# Reading an antibody interface with a YtkA-like domain

The target was a YtkA-like domain-containing protein from Solibacillus.

Target sequence: MKRLLLTVLLLTGCSAQANETLDVTLNASKSELEAFEPVTITATVMYNGKPIQNDVEIEFELINPTGNAIGSVTPDTSGDGKYAIETSFDGTGIYKVISHVSYGQLHEMPEIEVKLK

Starting antibody Fv, numbered sequentially along each chain: VH: EVQLVESGGGLVQPGGSLRLSCAASGFNFRMAYMNWVRQAPGKGLEWVGEIGPSYYDSTTHYAESVKGRFTISRDDSKNSLYLQMNSLKTEDTAVYYCARLQPPFLVKVTKKPQKDPWGQGTTVTVSS VL: DIVMTQTPLSLSVTPGQPASISCKSSQSLENSFGDSSLNWVLQKPGQSPQRLIYEASNRDSGVPDRFSGSGSGTDFTLKISRVEAEDVGVYYCMQTQDLLTFGQGTKLEIK

Here is the predicted structure of the unmutated complex.
């Protein structure tokens, strides 16, 4: 079974100086799962093109198929601007994971979908 | 490191008002469920209320004993949680704590939770 | 509201001896993954509450291994294998399945 990499590219610019960029991308180790099957969700956080590990506030928000939040988790960091959780889901449908990232005044909220069959 | 610092406690007469603050740092405050818990002198811990993330319109829930009199609010730009207490009664006398407490998950996460400290508390005394 | 019932409400223990505290919930705290949203919190004299155990059985960082939590569903137990002087305080069970509620507290004293 091939892992499907879903990447959402987000442009910066919520509230920042014009020449600062915060870029966050999300990846799921697998995009289609069975109930209770583990999956790793990884955010890669870049500031002005460089990975950052300090002073980053980050939270993963987990959304069920009916649009309700079902969890909020501070991820672990493994270095090189990477922040990850291992999770699993108990029902069928399309789940969303939103990465809420703050770095100073900069904020980004990329999301990714994971399908449970 | 996660830190929570309460302030704004003091002496107030019955029927009066007081506003408590909680300064937060070391975590993603804007996505946190924040809670107020109190402890009357010589008594156990009693939940006062919660406020959810701004993304969910900062939805609040209150203990029946304070509903209609207390209002929880947040200011994400200041990483601050507030408790507005109106129509105070002598039974509201307590040490008030703020705490980050997440709702239960309908999802399993394999991660050791971050230390979730309580603040040091701020004392509210309601007496004539 | 989920009612949490602790027993005993007071416990006097000779140093080095074990202690056991029971907590019962009026509703199951178990989710579909088999985890229970039950925490144990210690408030030492003059201090703020601090979490010891989360999800019924997992020790928080820095908590000595003489503390252990067990149980699921509606019945939970906190055990201290060998009580030490610094263990004095009030122990609360606390559920986070619904709107937060606490047990009445168990005061642990050294005799």

All structures and binding effects described here were predicted, and none were measured.

## CDR-H3 and the loops around it

The first mutant carried heavy-chain L106T, which I'd call neutral for predicted binding. Leucine had rested against target I70 and shared a backbone hydrogen bond with it. Threonine kept the bond and lost the packing, suggesting that the backbone mattered more here. The starting design remained the reference, the best design so far and the basis for the next mutant.

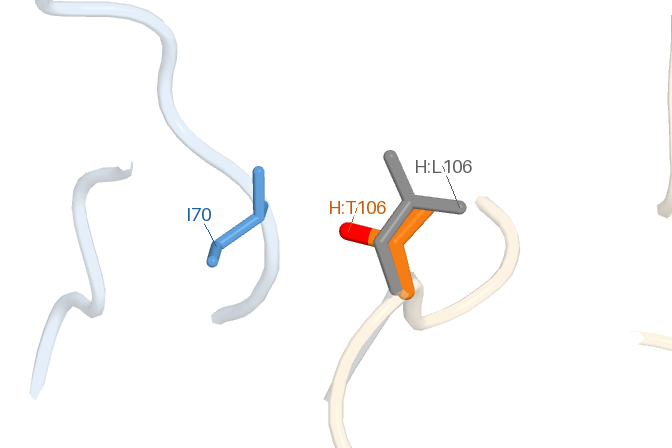
Heavy-chain L106T beside target I70, with the old side chain in gray, the new one in orange and the target in blue. The close-ups each come from a single predicted structure, whose polar contacts are dashed; a bond that most other predictions lack is treated as absent in the text.

For heavy-chain V107I/V109P, the model expected binding to fall. V107 had sat against a hydrophobic patch of target L62, I70 and F89, and V109 against target V73. The mutant could not be placed reliably on the target. Isoleucine may have crowded the patch, or proline may have distorted a stretch of CDR-H3 that bonded to the target through its backbone.

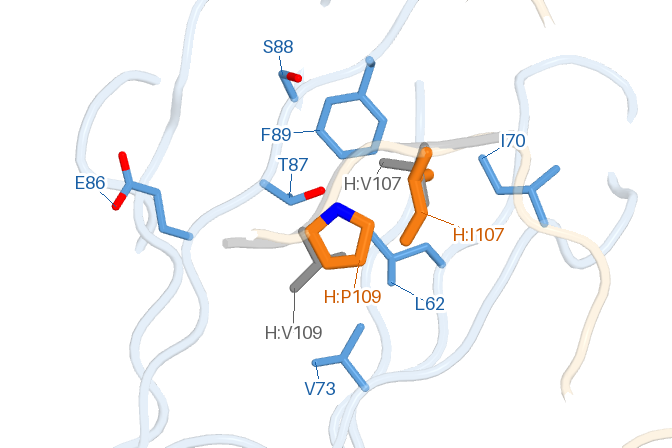
Heavy-chain V107I/V109P with target L62, I70, V73 and E86 through F89.

Heavy-chain M31L/V107H: a worse binder, by prediction. M31 in CDR-H1 had lain across target E59, E61 and H100, and no dependable structure emerged to show the new contacts. A polar histidine ring seemed ill suited to valine's hydrophobic surroundings, although swapping flexible methionine for branched leucine could also have contributed.

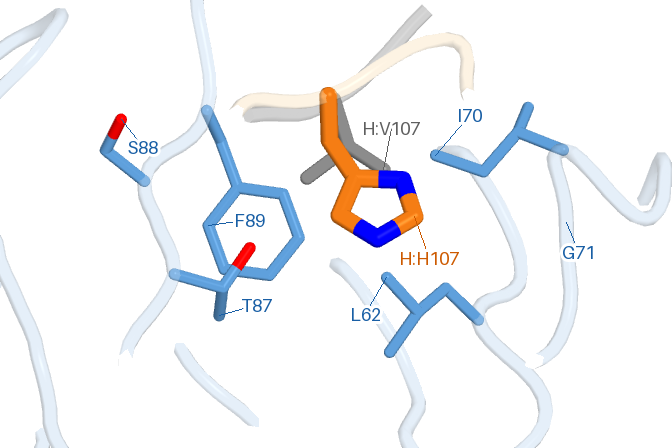
Heavy-chain V107H among target L62, I70 and F89.

In the modelled complex, heavy-chain Q102E with light-chain F33Y bound less favorably than the reference. Q102 had only grazed target E59, while F33 in CDR-L1 had nestled against target F36, S88, F89 and D90. The mutant's placement was uncertain. Glutamate might have been repelled by E59, or the tyrosine hydroxyl might have been awkward to bury against those target loops.

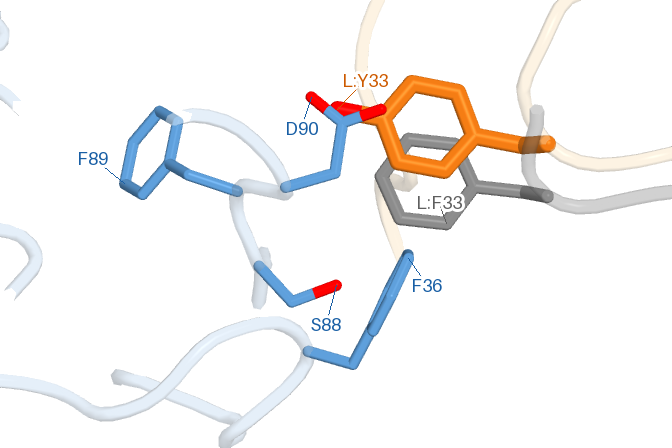
Light-chain F33Y beside target F36, S88, F89 and D90.

Heavy-chain M31Q/V107L registered as a predicted regression from the reference, again without a trustworthy pose. Glutamine made position 31 more polar, while leucine kept position 107 hydrophobic but changed its size and branching. The patch around target I70 may have needed valine's compact shape, but this pair could not separate the two effects.

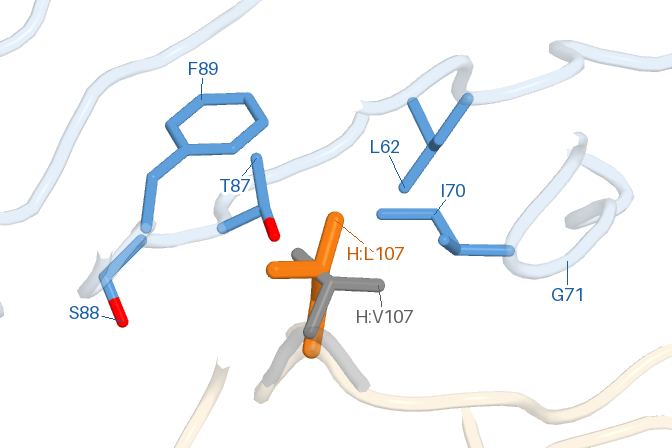
Heavy-chain V107L among target L62, I70 and F89.

I'd call light-chain L100P neutral for computed binding. Neither leucine nor proline made a steady contact with the target from this CDR-L3 position, which may explain why such a different side chain was tolerated. The reference stayed the same.

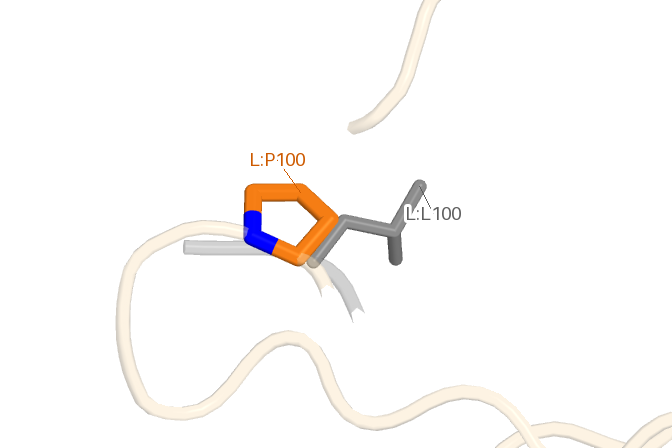
Light-chain L100P, with no target residue near enough to draw.

With heavy-chain V109E/T110K, binding was expected to fall. V109 had touched target V73, and T110 had both packed against target E86 and paired with its backbone. Lysine near E86 might look attractive, but glutamate put a charge where a hydrophobic contact had been. With no reliable pose, the cost could not be assigned to either substitution.

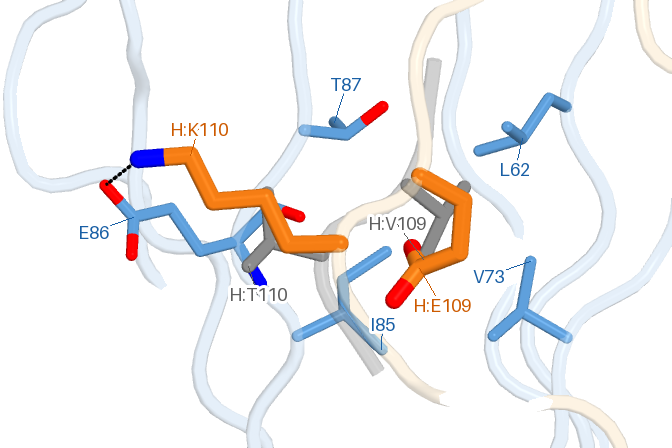
Heavy-chain V109E/T110K with target V73, I85, E86 and T87.

Heavy-chain M31L/P104Y: a weaker predicted binder, with no settled position on the target. P104 had only brushed target I70, but its rigid ring may have helped shape CDR-H3. M31L had now appeared in two unfavorable pairs, though never alone, so its own effect beside target E59, E61 and H100 remained unknown.

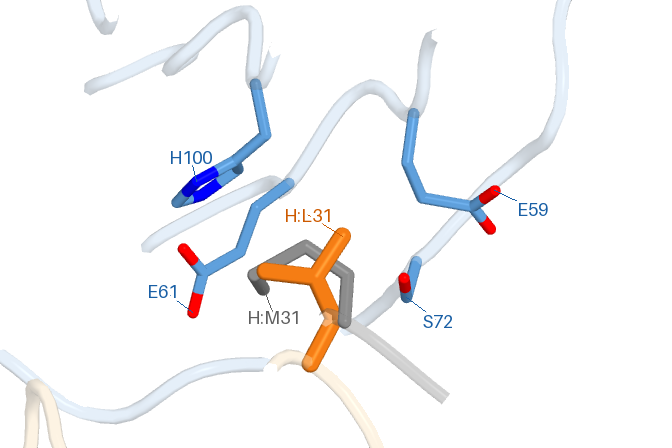
Heavy-chain M31L near target E59, E61, S72 and H100.

## CDR-L3 and the middle of CDR-H3

In the computed complex, light-chain Q97W/L100P bound more favorably than the reference. Neither position held a steady target contact before or after, but heavy-chain Q114 gained a hydrogen bond to target T74. Since L100P alone had changed little, tryptophan probably mattered, by itself or together with proline, perhaps by adjusting how the loops sat. Both substitutions were carried forward in the new reference.

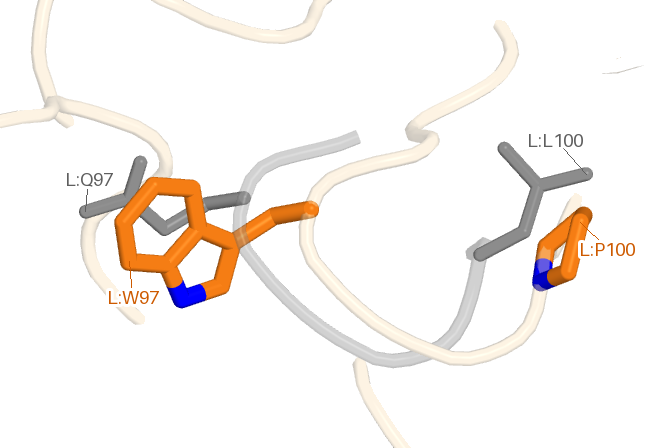
Light-chain Q97W/L100P, with no target residue close enough to show.

Heavy-chain Q102N/V107R came out as a large predicted regression. Q102 had made only glancing contact with target E59 and S72, whereas V107 had still occupied the patch of target L62, I70 and F89. No convincing pose emerged. A long, charged arginine on that hydrophobic surface seemed the likelier problem, though it was not tested alone.

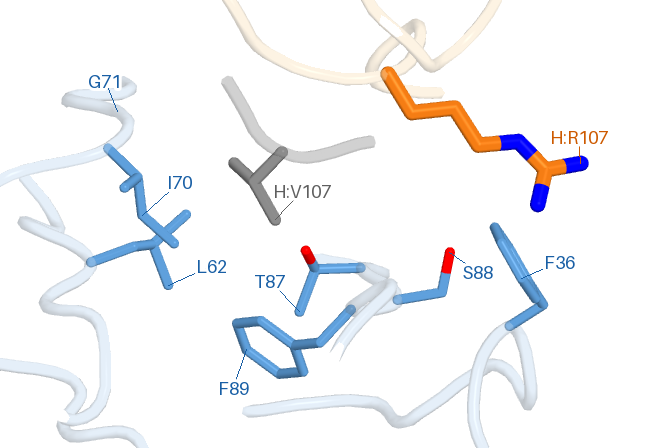
Heavy-chain V107R, laid onto the earlier design's pose, near target L62, I70 and F89.

## CDR-H1, CDR-H2 and the acidic strand

I'd rate heavy-chain G52Q neutral for predicted binding. This CDR-H2 position had no lasting contact with the target as either glycine or glutamine. Heavy-chain F105 picked up packing against target G71, but that brought no clear benefit, and the substitution was not kept.

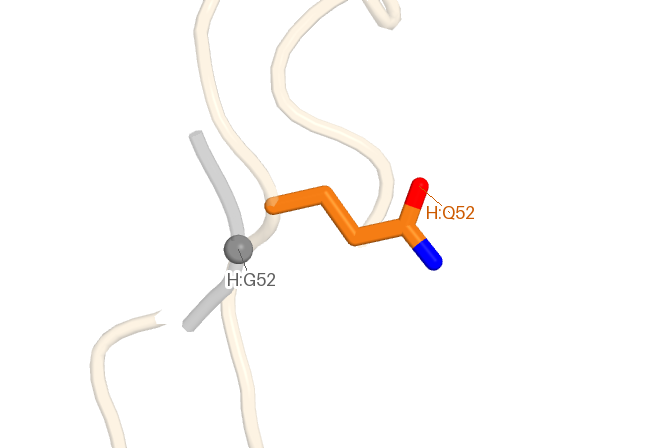
Heavy-chain G52Q, with no target residue within drawing distance.

For heavy-chain N28S/Y56S, the model expected binding to rise sharply. Position 28 moved its contact from target E59 to E57, and position 56 gave up its packing and hydrogen bond with target E61. The pose shifted: heavy-chain R30 formed a salt bridge with target E57, and both R30 and M31 packed against that glutamate. Meanwhile, heavy-chain V107 lost target L62, and heavy-chain Q114 lost its bond to target T74.

The smaller side chains may have let CDR-H1 settle where its arginine could meet the acidic strand, although neither serine could be credited alone. This mutant became the reference.

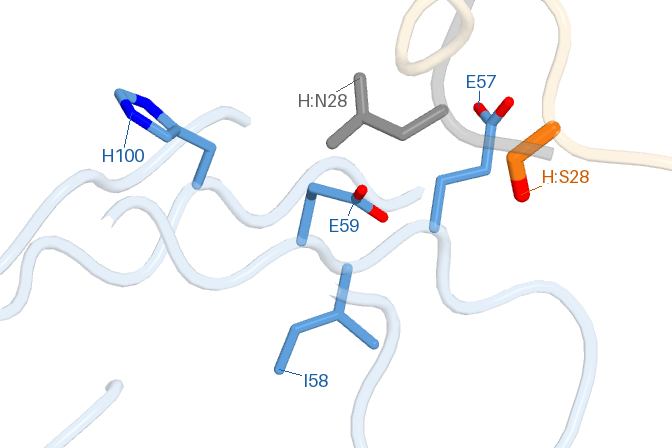
Heavy-chain N28S beside target E57, I58, E59 and H100.

## CDR-H3 and the CDR-L1 contact with target D90

Heavy-chain T110I with light-chain S32I: a far worse binder in the prediction. T110 had shared a backbone hydrogen bond with target E86, and S32 had touched and hydrogen-bonded to target D90. The new arrangement was unresolved, but both substitutions replaced a hydroxyl-bearing side chain with a larger hydrocarbon beside an acidic residue, plausibly a poor match at either site.

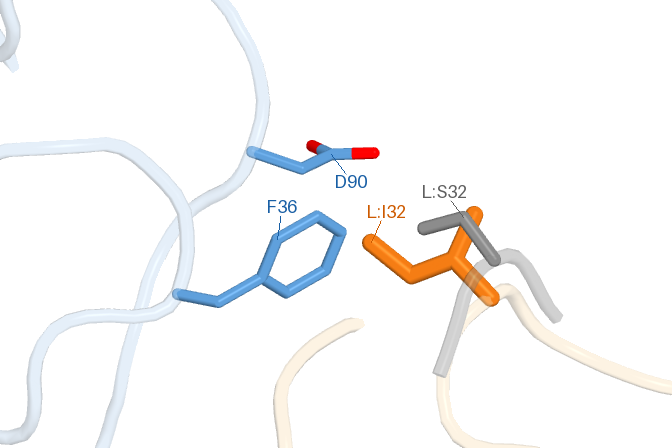
Light-chain S32I near target F36 and D90.

Modelled with the target, heavy-chain F105L bound more favorably than the reference. Phenylalanine had leaned on target V73, while leucine lay against target G71. Farther along CDR-H3, K111 gained packing and a salt bridge with target D76. The smaller hydrophobic side chain may have let the loop fit the strand more comfortably, and it was carried forward.

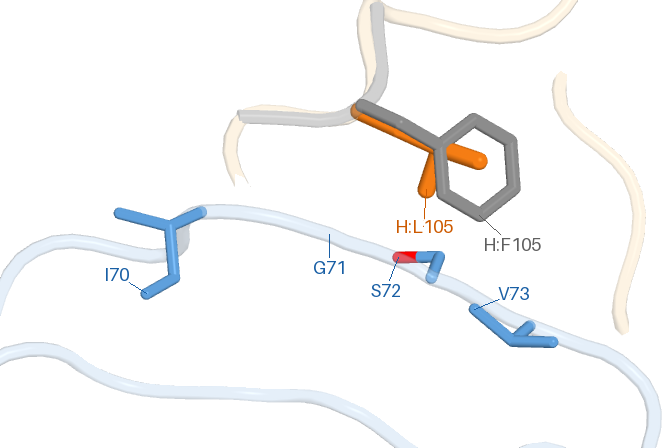
Heavy-chain F105L along target I70, G71, S72 and V73.

Light-chain S32L was a predicted step back from this new reference. Leucine still touched target D90 but could not replace serine's hydrogen bond. Heavy-chain K111 also lost its packing and salt bridge with target D76. New contacts from heavy-chain V109 to target I85 and heavy-chain K112 to target D76 apparently did not compensate. Together with the isoleucine result, this pointed to a preference for a small polar residue beside D90.

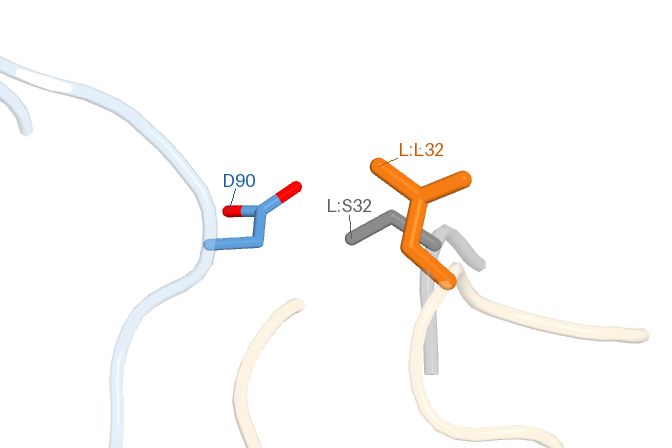
Light-chain S32L next to target D90.

## Around target E57, E61 and H100

I'd call heavy-chain Y55Q a loser for predicted binding. The tyrosine had covered target E59, E61 and H100 and hydrogen-bonded to target S72, whereas glutamine only skimmed E61 and H100. Heavy-chain R30 and M31 also lost their hold on target E57, salt bridge included. The ring may therefore have supported the neighboring loop's placement as well as its own contacts.

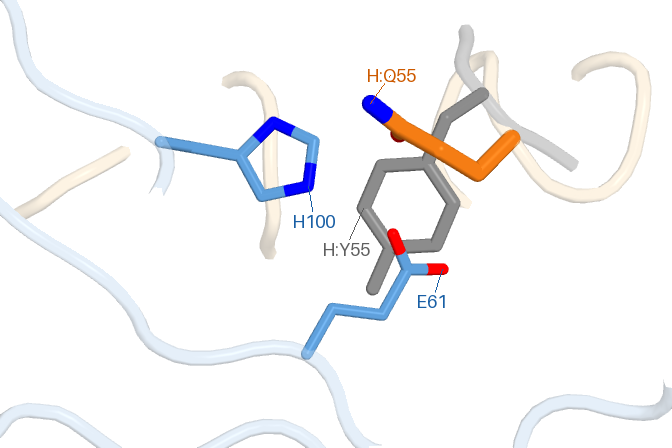
Heavy-chain Y55Q near target E61 and H100, with the old binder laid onto the new pose.

For heavy-chain S28F/Y55K, the model expected binding to hold. Serine had touched only target E57, while phenylalanine spread across target E57, I58, E59, H100 and S102. Lysine traded tyrosine's broad contact for packing and a salt bridge with target E61. Heavy-chain R30 and M31 again lost target E57, so gains and losses seemed to cancel. The reference was unchanged.

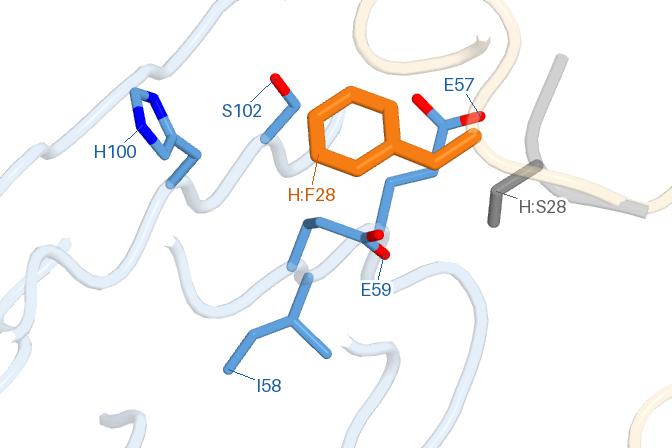
Heavy-chain S28F with target E57, I58, E59, H100 and S102.

## The whole interface

The best design overall combined heavy-chain N28S/Y56S/F105L with light-chain Q97W/L100P. It was predicted to bind far better than the starting antibody, and its interface was modelled with confidence.

Final sequence: VH: EVQLVESGGGLVQPGGSLRLSCAASGFSFRMAYMNWVRQAPGKGLEWVGEIGPSYSDSTTHYAESVKGRFTISRDDSKNSLYLQMNSLKTEDTAVYYCARLQPPLLVKVTKKPQKDPWGQGTTVTVSS VL: DIVMTQTPLSLSVTPGQPASISCKSSQSLENSFGDSSLNWVLQKPGQSPQRLIYEASNRDSGVPDRFSGSGSGTDFTLKISRVEAEDVGVYYCMQTWDLPTFGQGTKLEIK

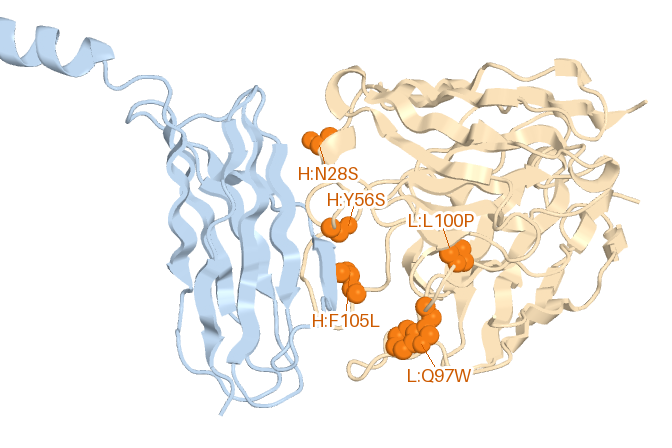
The final complex, with the target in pale blue, the antibody in pale orange and the side chains that differ from the start as orange spheres.

The predictions favored a CDR-H3 that gripped the target through backbone hydrogen bonds, from heavy-chain L106, K108 and T110 to target I70, S88 and E86, respectively. Compact hydrophobic side chains accompanied that grip, with heavy-chain V107 against target I70 and F89 and heavy-chain V109 against target V73. Leucine was preferred to phenylalanine at heavy-chain 105, and heavy-chain K111 supplied a positive charge for target D76.

Along the acidic strand, the favored arrangement paired small serines at heavy-chain 28 and 56 with heavy-chain R30 and M31 against target E57. Heavy-chain 55 suited a broad tyrosine ring, although lysine there did about as well when combined with phenylalanine at 28. On the light chain, the models favored S32 as a small hydrogen-bonding partner for target D90, F33 as a ring against target F36 and F89, and the W97/P100 pair, which apparently acted indirectly.

The clearest things to avoid, by prediction, were bulky hydrophobic residues at light-chain 32 and glutamine at heavy-chain 55. Larger or charged residues at heavy-chain 107, and proline or glutamate at heavy-chain 109, also looked risky, although each was tested only alongside another substitution.